Designing a nanobody against 2-amino-3-ketobutyrate CoA ligase

A phenylalanine closes a helix in 2-amino-3-ketobutyrate CoA ligase from Bacillota, with two glutamates before it and a glycine after it. It marks the site considered here, where charged and hydrophobic side chains lie close together.

The target, possibly a single domain of the enzyme: MAAISAVMNKNDAILSDELNHTSIIDGCRLSKAKIICVNHSDMDDLRRKAKEAVESDQYNKVMYITDGVFSMDGDVAKLPEIVKIAEEFGLLTSLM

The starting nanobody: QVQLVESGGGLVQAGGSLRLSCAASRRIYRHYAIAWFRQAPGKEREFVAKIETYDDSTTYGDSVKGRFTISRDNAEYLVYLQMDSLKPEDTAVYYCAAMPLYILDLSASRVLYWGQGTQVTVSS

This is the structural model for those sequences.
């Protein structure tokens, strides 16, 4: 929680997995960044919303936050695609 | 559309100085690290310097440490390379480049966008 608000502020956006734990969502709210919900494990939705956020030119930083538990539950195969999307659009990433 | 434009290259005597500028689009400037690479005749593109967008941390190639300084102007979306104590071996085409943020692999293969380059020639 403290790490999110130390890095992100009201001029920034956070792409947040729809199934993120409440504590992650509360941390995002404390930062005052715009929260954009991304469908769980949907890489097409992630790419679409990342593209829109970056190309809108409304935000200084854009971060993708996902719960580390999802990676342990077999979503590890999607990490390469997440990294590719993050590099394509210049996103910060956080596995919590 | 043009993403990165270099300027400021030219001919300079050994021991002299030159300042290169890179104009970046706002999207590139905000979301990527900006780096300089150079390519001497017959050689591969070589990393010169990088500045991170959010905390201004800098990285330099070993051959230019202490002589070159990378900096930025956030108001104009400009990144500068101040080159001091120039040597003939600094002669190259210098490229502005956009790289992923905070990446440790500084090879040219990690560059996402290249400028067109500006020639720097250092004579004896």
């Amino acid at each position: 929680m403290a790490a999110i608000s130390a890095v992100m502020n009201k001029n920034d956006a956070i792409l947040s997995d729809e199934l993120n734990h409440t504590s992650i969502i509360d941390g995002c709210r404390l930062s005052k960044a715009k929260i954009i919900c991304v469908n769980h494990s949907d890489m097409d939705d992630l790419r679409r919303k990342a593209k829109e956020a970056v190309e809108s030119d409304q935000y200084n930083k854009v971060m993708y936050i996902t719960d580390g538990v999802f990676s342990m539950d077999g979503d590890v195969a999607k990490l390469p695609e997440i990294v590719k999307i993050a590099e394509e659009f210049g996103l910060l990433t956080s596995l919590m | 559309q043009v993403q990165l434009v270099e300027s400021g290259g030219g001919l300079v005597q050994a021991g002299g100085s030159l300042r290169l500028s890179c104009a970046a689009s706002r999207r590139i400037y905000r979301h990527y690290a900006i780096a300089w690479f150079r390519q001497a005749p017959g050689k591969e593109r070589e990393f010169v310097a990088k500045i991170e967008t959010y905390d201004d941390s800098t990285t330099y190639g070993d051959s230019v440490k202490g002589r070159f300084t990378i900096s930025r102007d956030n108001a104009e979306y400009l990144v500068y390379l101040q080159m001091d104590s120039l040597k003939p071996e600094d002669t190259a085409v210098y490229y502005c480049a956009a790289m992923p943020l905070y990446i440790l692999d500084l090879s040219a293969s990690r560059v996402l966008y290249w400028g067109q380059g500006t020639q720097v020639t250092v004579s004896s």

Every structure and binding outcome here is computed, and none is measured. Residues are numbered sequentially along each chain, without an antibody numbering scheme. All mutations are in the binder's loops, CDR1 to CDR3. Each variant is compared with the parent, the best design so far. The first parent is the starting nanobody, which has no reliable placement on the target.

What do R26Q and Y32A, both in CDR1, do to the starting design?

Prediction: Binding is weaker. The mutations remove a positive charge and an aromatic ring, but neither design sits convincingly on the target, so contacts cannot explain the difference. Both mutations are dropped.

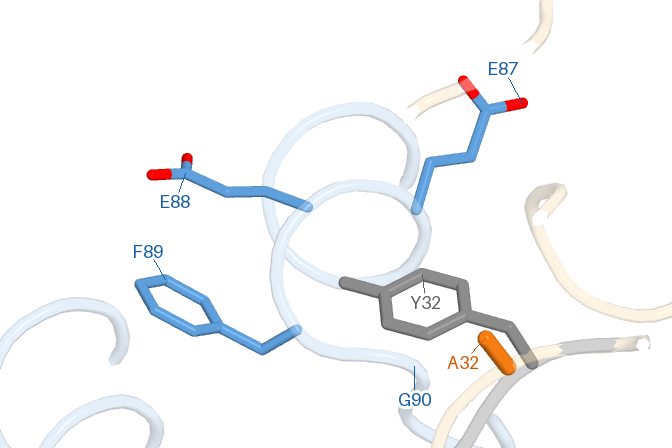
Y32A near target E87, E88, F89 and G90, with the old side chain gray, the new one orange and target residues blue. Here and below, any dashes link polar atoms that lie close in one sampled model; the text counts only contacts that most of the models share.

What happens with H31Y alone, in CDR1?

Prediction: Binding is much stronger, and this variant becomes the parent. The nanobody now takes a defined position, with its Y31 against target V54, K61, V62 and G90 and hydrogen bonded to the backbone of target Y59. The larger ring and its hydroxyl probably anchor the loop in a way that histidine cannot in this sequence.

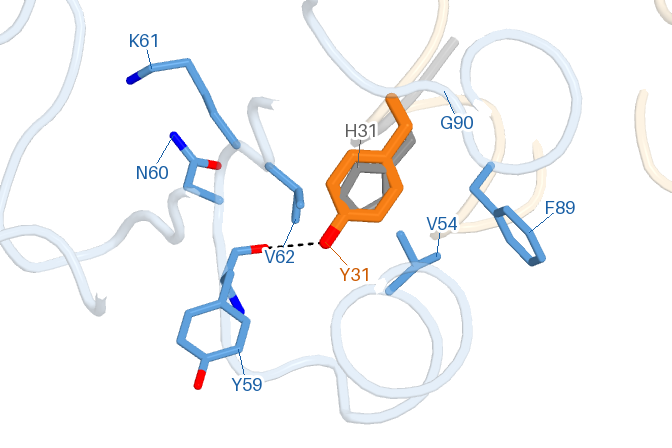
H31Y with target V54, Y59, K61, V62 and G90.

How does the parent respond to Y54I in CDR2 with L112I in CDR3?

Prediction: The pair weakens predicted binding and is not kept. In the parent, binder Y54 rests against target K61 and L92, and binder L112 against target E87. The variant has no dependable placement. Both new side chains are hydrophobic, but they differ in shape from the old ones, and either could be responsible.

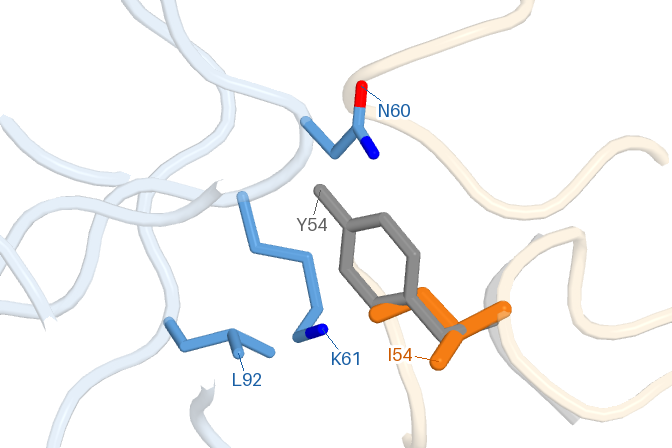
Y54I beside target N60, K61 and L92.

What follows from Y31H together with A108P in CDR3?

Prediction: Binding is much weaker, and the parent stays. The modelled complex becomes uncertain. Binder A108 has no lasting target contact, whereas Y31 supplies packing and a backbone hydrogen bond. Undoing the earlier gain at position 31 is the likely cause, although proline may also disturb CDR3.

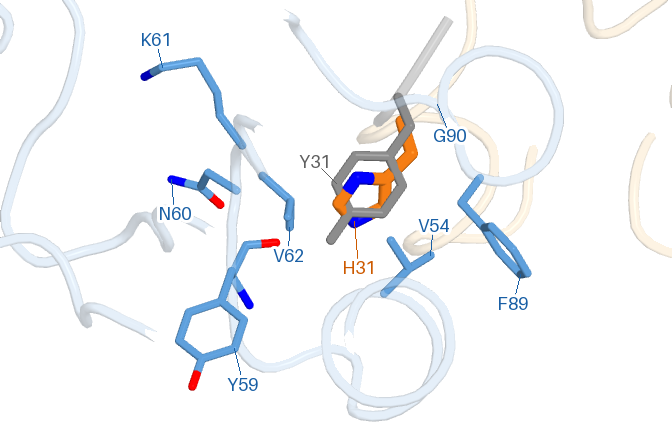
Y31H among target V54, Y59, K61, V62 and G90.

What if Y32F, Y54I and A108P are combined?

Prediction: Weaker binding is expected, so none is carried forward. Binder Y32 hydrogen bonds to the backbone of target E87, E88 and G90. Lacking the hydroxyl, F32 gives up those bonds and lies against target F89 and G90. Binder I54 reaches target K61 but misses L92, and P108 stays out of the interface. Binder L112 also loses target E87. The cost cannot be assigned to one mutation.

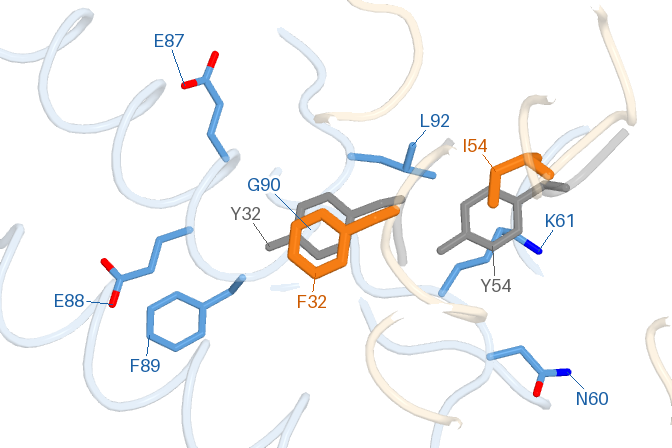
Y32F and Y54I with target K61, E87, E88, F89, G90 and L92.

What does Y54I do by itself?

Prediction: Binding is much weaker, and the mutation is discarded. Without the tyrosine against target K61 and L92, the nanobody has no clear position. This isolates the value of binder Y54: a broad ring probably covers the lysine's hydrocarbon stem and the nearby leucine better than a short, branched side chain.

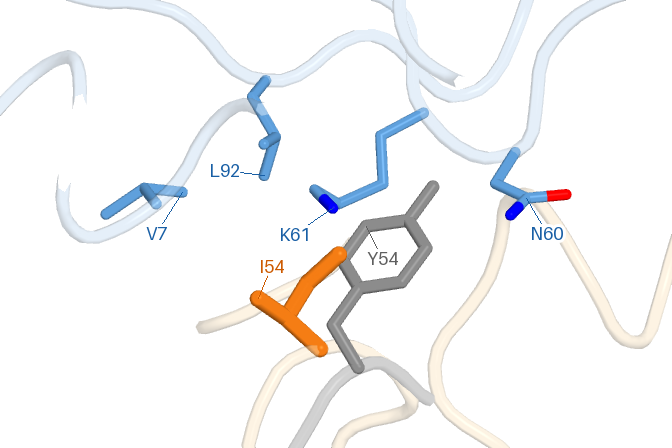
Y54I near target V7, N60, K61 and L92.

How do I28L, Y31H and Y54F fare together?

Prediction: They make predicted binding far weaker and are set aside. Binder I28 has no consistent contact to lose, but Y31 and Y54 both touch target K61 in the parent, and the variant cannot be placed reliably. Since Y31H could account for the loss, this says little about whether Y54 needs its hydroxyl.

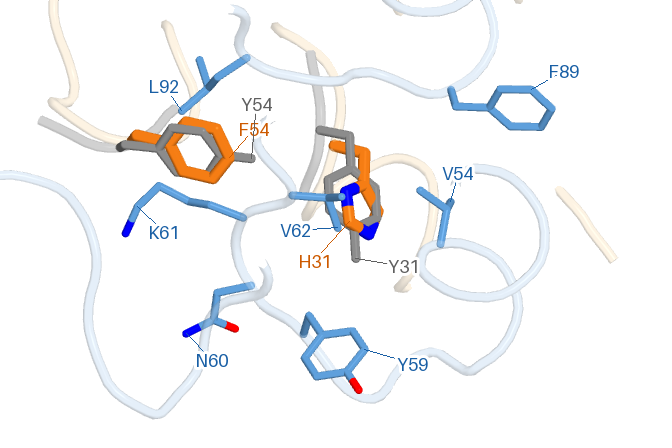
Y31H and Y54F with target V54, Y59, K61, V62 and L92.

What comes of L101N, Y102V and R110K, all in CDR3?

Prediction: Binding is much weaker, leaving the parent unchanged. Binder L101 and Y102 had covered target L92, and R110 had formed a salt bridge with target E87. Now no trustworthy complex emerges. Polar asparagine and small valine may cover the leucine poorly, while lysine keeps the charge with less reach. Their separate effects are unknown.

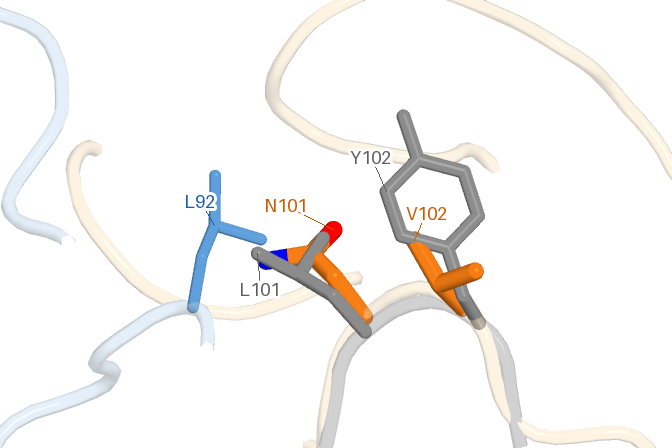
L101N and Y102V beside target L92.

What is the effect of Y54S alone?

Prediction: Much weaker binding is computed, and tyrosine is retained. The nanobody again loses its defined position. Serine offers a hydroxyl but very little nonpolar surface, which supports the inference that target K61 and L92 favor the bulk of the ring.

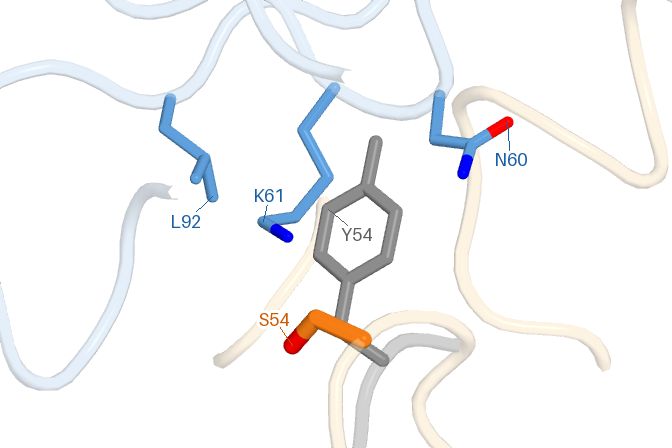
Y54S next to target N60, K61 and L92.

Where do Y32M and L112H lead?

Prediction: Binding is far weaker, and neither is kept. In the parent, both positions meet the end of the target helix, Y32 through backbone hydrogen bonds and L112 by leaning on target E87. The variant's placement is uncertain. Flexible methionine cannot donate those bonds and histidine is more polar than leucine, so either may contribute.

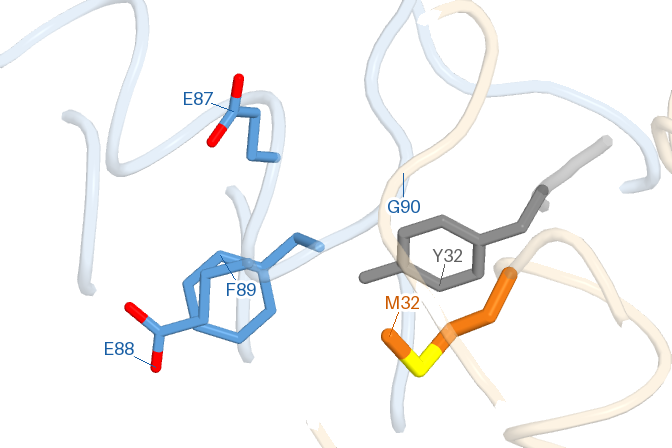
Y32M with target E87, E88, F89 and G90.

What about R27Y in CDR1, along with Y32F and L112R?

Prediction: Binding is about the same, and the parent stays. Binder Y27 still touches target V54 but lacks the arginine's hydrogen bond to the target E88 backbone. F32 trades backbone bonds for packing against target F89 and G90, and R112 only grazes target E87 and E88. Binder R30 gains contact with target Y59. The gains and losses may cancel.

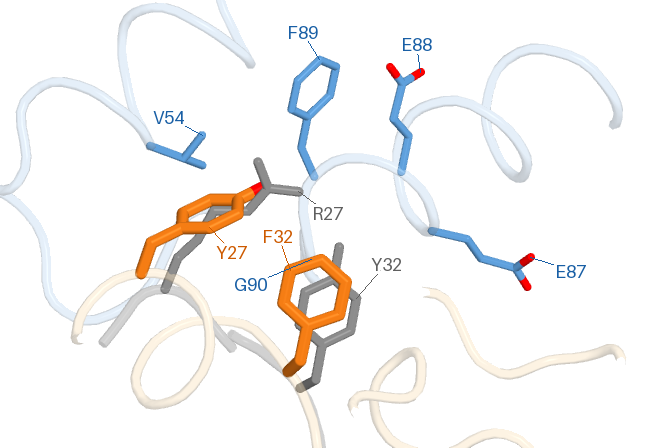
Y32F and R27Y with target V54, E87, E88, F89 and G90.

What happens when Y32F is paired with L112I?

Prediction: Binding is stronger, giving a new parent that carries H31Y, Y32F and L112I. Binder F32 loses the tyrosine's hydrogen bonds but lies across target E88, F89 and G90, and binder Y113 gains a hydrogen bond to the target E88 backbone. I112 only brushes target E87, and binder L101 leaves target L92. The broader ring packing and new bond may outweigh the losses, though neither mutation can take sole credit.

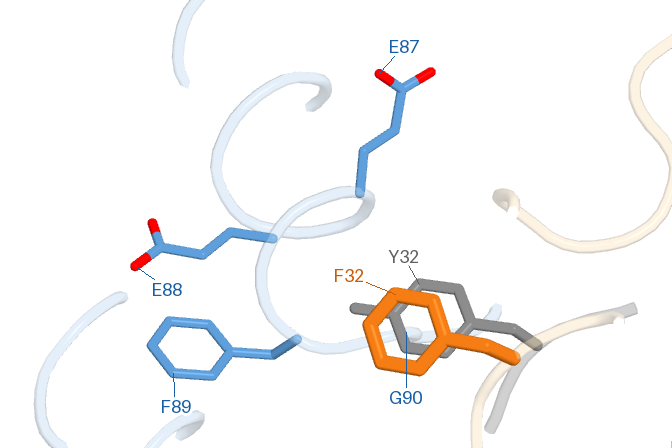
Y32F beside target E87, E88, F89 and G90.

How does Y54I fare on this parent?

Prediction: It weakens predicted binding and is dropped. Isoleucine touches target K61 and L92, as tyrosine does, so its own partners do not explain the result. Elsewhere, binder L101 regains target L92, but R30 loses a salt bridge with target D57 and Y113 loses its backbone bond. The smaller side chain may shift how the whole nanobody sits.

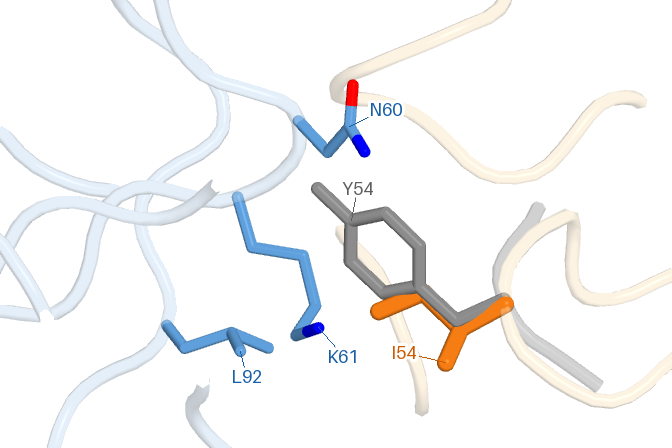
Y54I with target N60, K61 and L92.

What do the neighboring CDR1 mutations Y31H, F32H and A33P do?

Prediction: Binding is stronger, and all three pass into the parent. Binder H31 keeps target V54, gives up the tyrosine's other packing, and bonds to the backbone of target N60 instead of Y59. H32 lies against target F89 and G90 while also hydrogen bonding to the backbone of target E87, E88 and G90. Binder R27 gains a salt bridge with target E55, a bond to the E88 backbone and contact with F89, while binder R30 leaves target N60.

Binder P33, like the alanine it replaces, makes no persistent contact, but it may stiffen the loop. Earlier designs with H31 fare poorly, so the suitability of that histidine seems to depend on the residues around it.

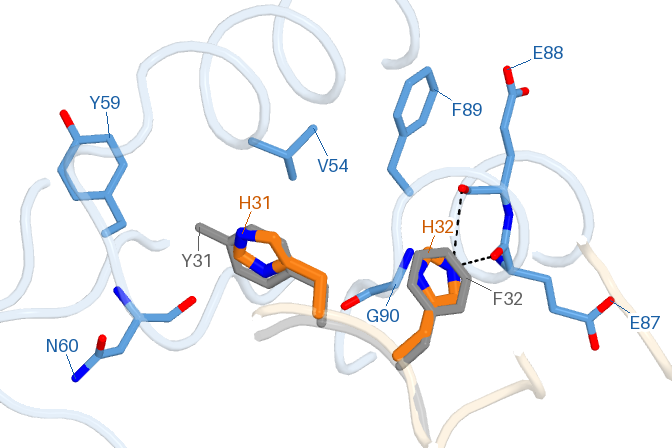
Y31H and F32H with target V54, Y59, N60, E87, E88, F89 and G90.

How does the parent take Y54M with I112L?

Prediction: Much weaker binding is expected, and both are discarded. Binder M54 still meets target K61 and L92, but L112 only skims target E87, against which I112 sits in this parent. Binder R27 loses its contacts with target E55, E88 and F89. One or both mutations apparently disturb CDR1 from a distance.

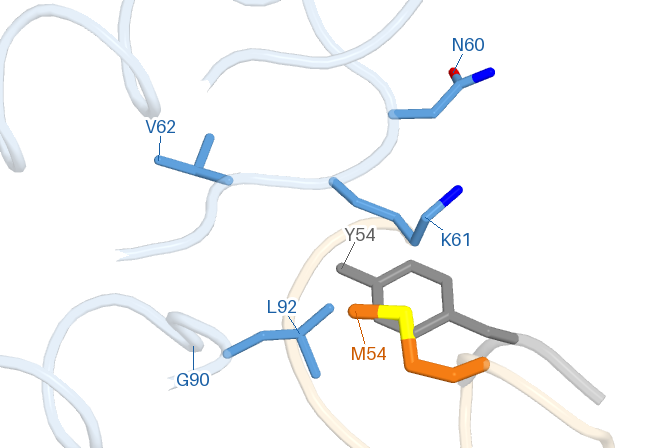
Y54M near target N60, K61, V62, G90 and L92.

What results from Y54D with P100L in CDR3?

Prediction: Binding is far weaker, and the parent stands. Its Y54 covers target K61 and L92 and its P100 rests on target E87, whereas the variant has no credible placement. Aspartate might seem a partner for lysine, but it probably suits the leucine poorly. Removing proline may also loosen CDR3.

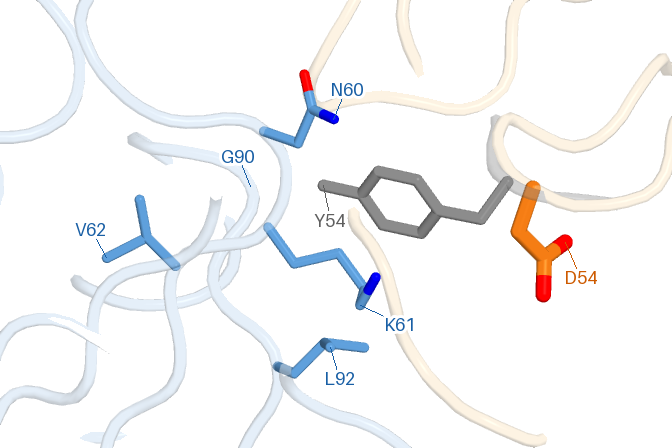
Y54D, laid onto the earlier design's pose, with target N60, K61, V62, G90 and L92.

The best design overall is the variant made with Y31H, F32H and A33P. Because position 31 returns to histidine, it differs from the start only by Y32H, A33P and L112I. Its predicted binding is much stronger than that of the start, with moderate confidence in the modelled interface.

Its sequence: QVQLVESGGGLVQAGGSLRLSCAASRRIYRHHPIAWFRQAPGKEREFVAKIETYDDSTTYGDSVKGRFTISRDNAEYLVYLQMDSLKPEDTAVYYCAAMPLYILDLSASRVIYWGQGTQVTVSS

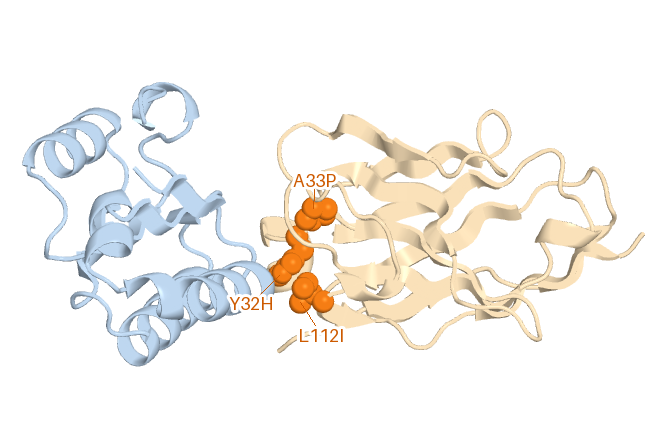
The final complex, with the target pale blue, the binder pale orange and side chains that differ from the start as orange spheres.

The predictions favor a CDR1 that grips the end of the target helix. Binder position 32 does best with a ring, and histidine, alongside H31 and P33, combines packing on target F89 and G90 with backbone hydrogen bonds. When the binder has Y32 and A33, tyrosine is preferred at position 31. Binder arginines complement the nearby acids, R26 and R30 pairing with target D57 and R27 with target E55.

In CDR2, the predictions favor Y54 over target K61 and L92, and every variant that replaces it is computed to bind more weakly. In CDR3, they favor hydrophobic L101 and Y102 on target L92, positive R110 with nonpolar P100 and I112 around target E87, and Y113 bonding to the target E88 backbone, although none of these is tested alone. Avoid small or non-aromatic side chains at binder position 54, and be wary of removing the ring at 32 or reducing the hydrophobic cover at 101 and 102.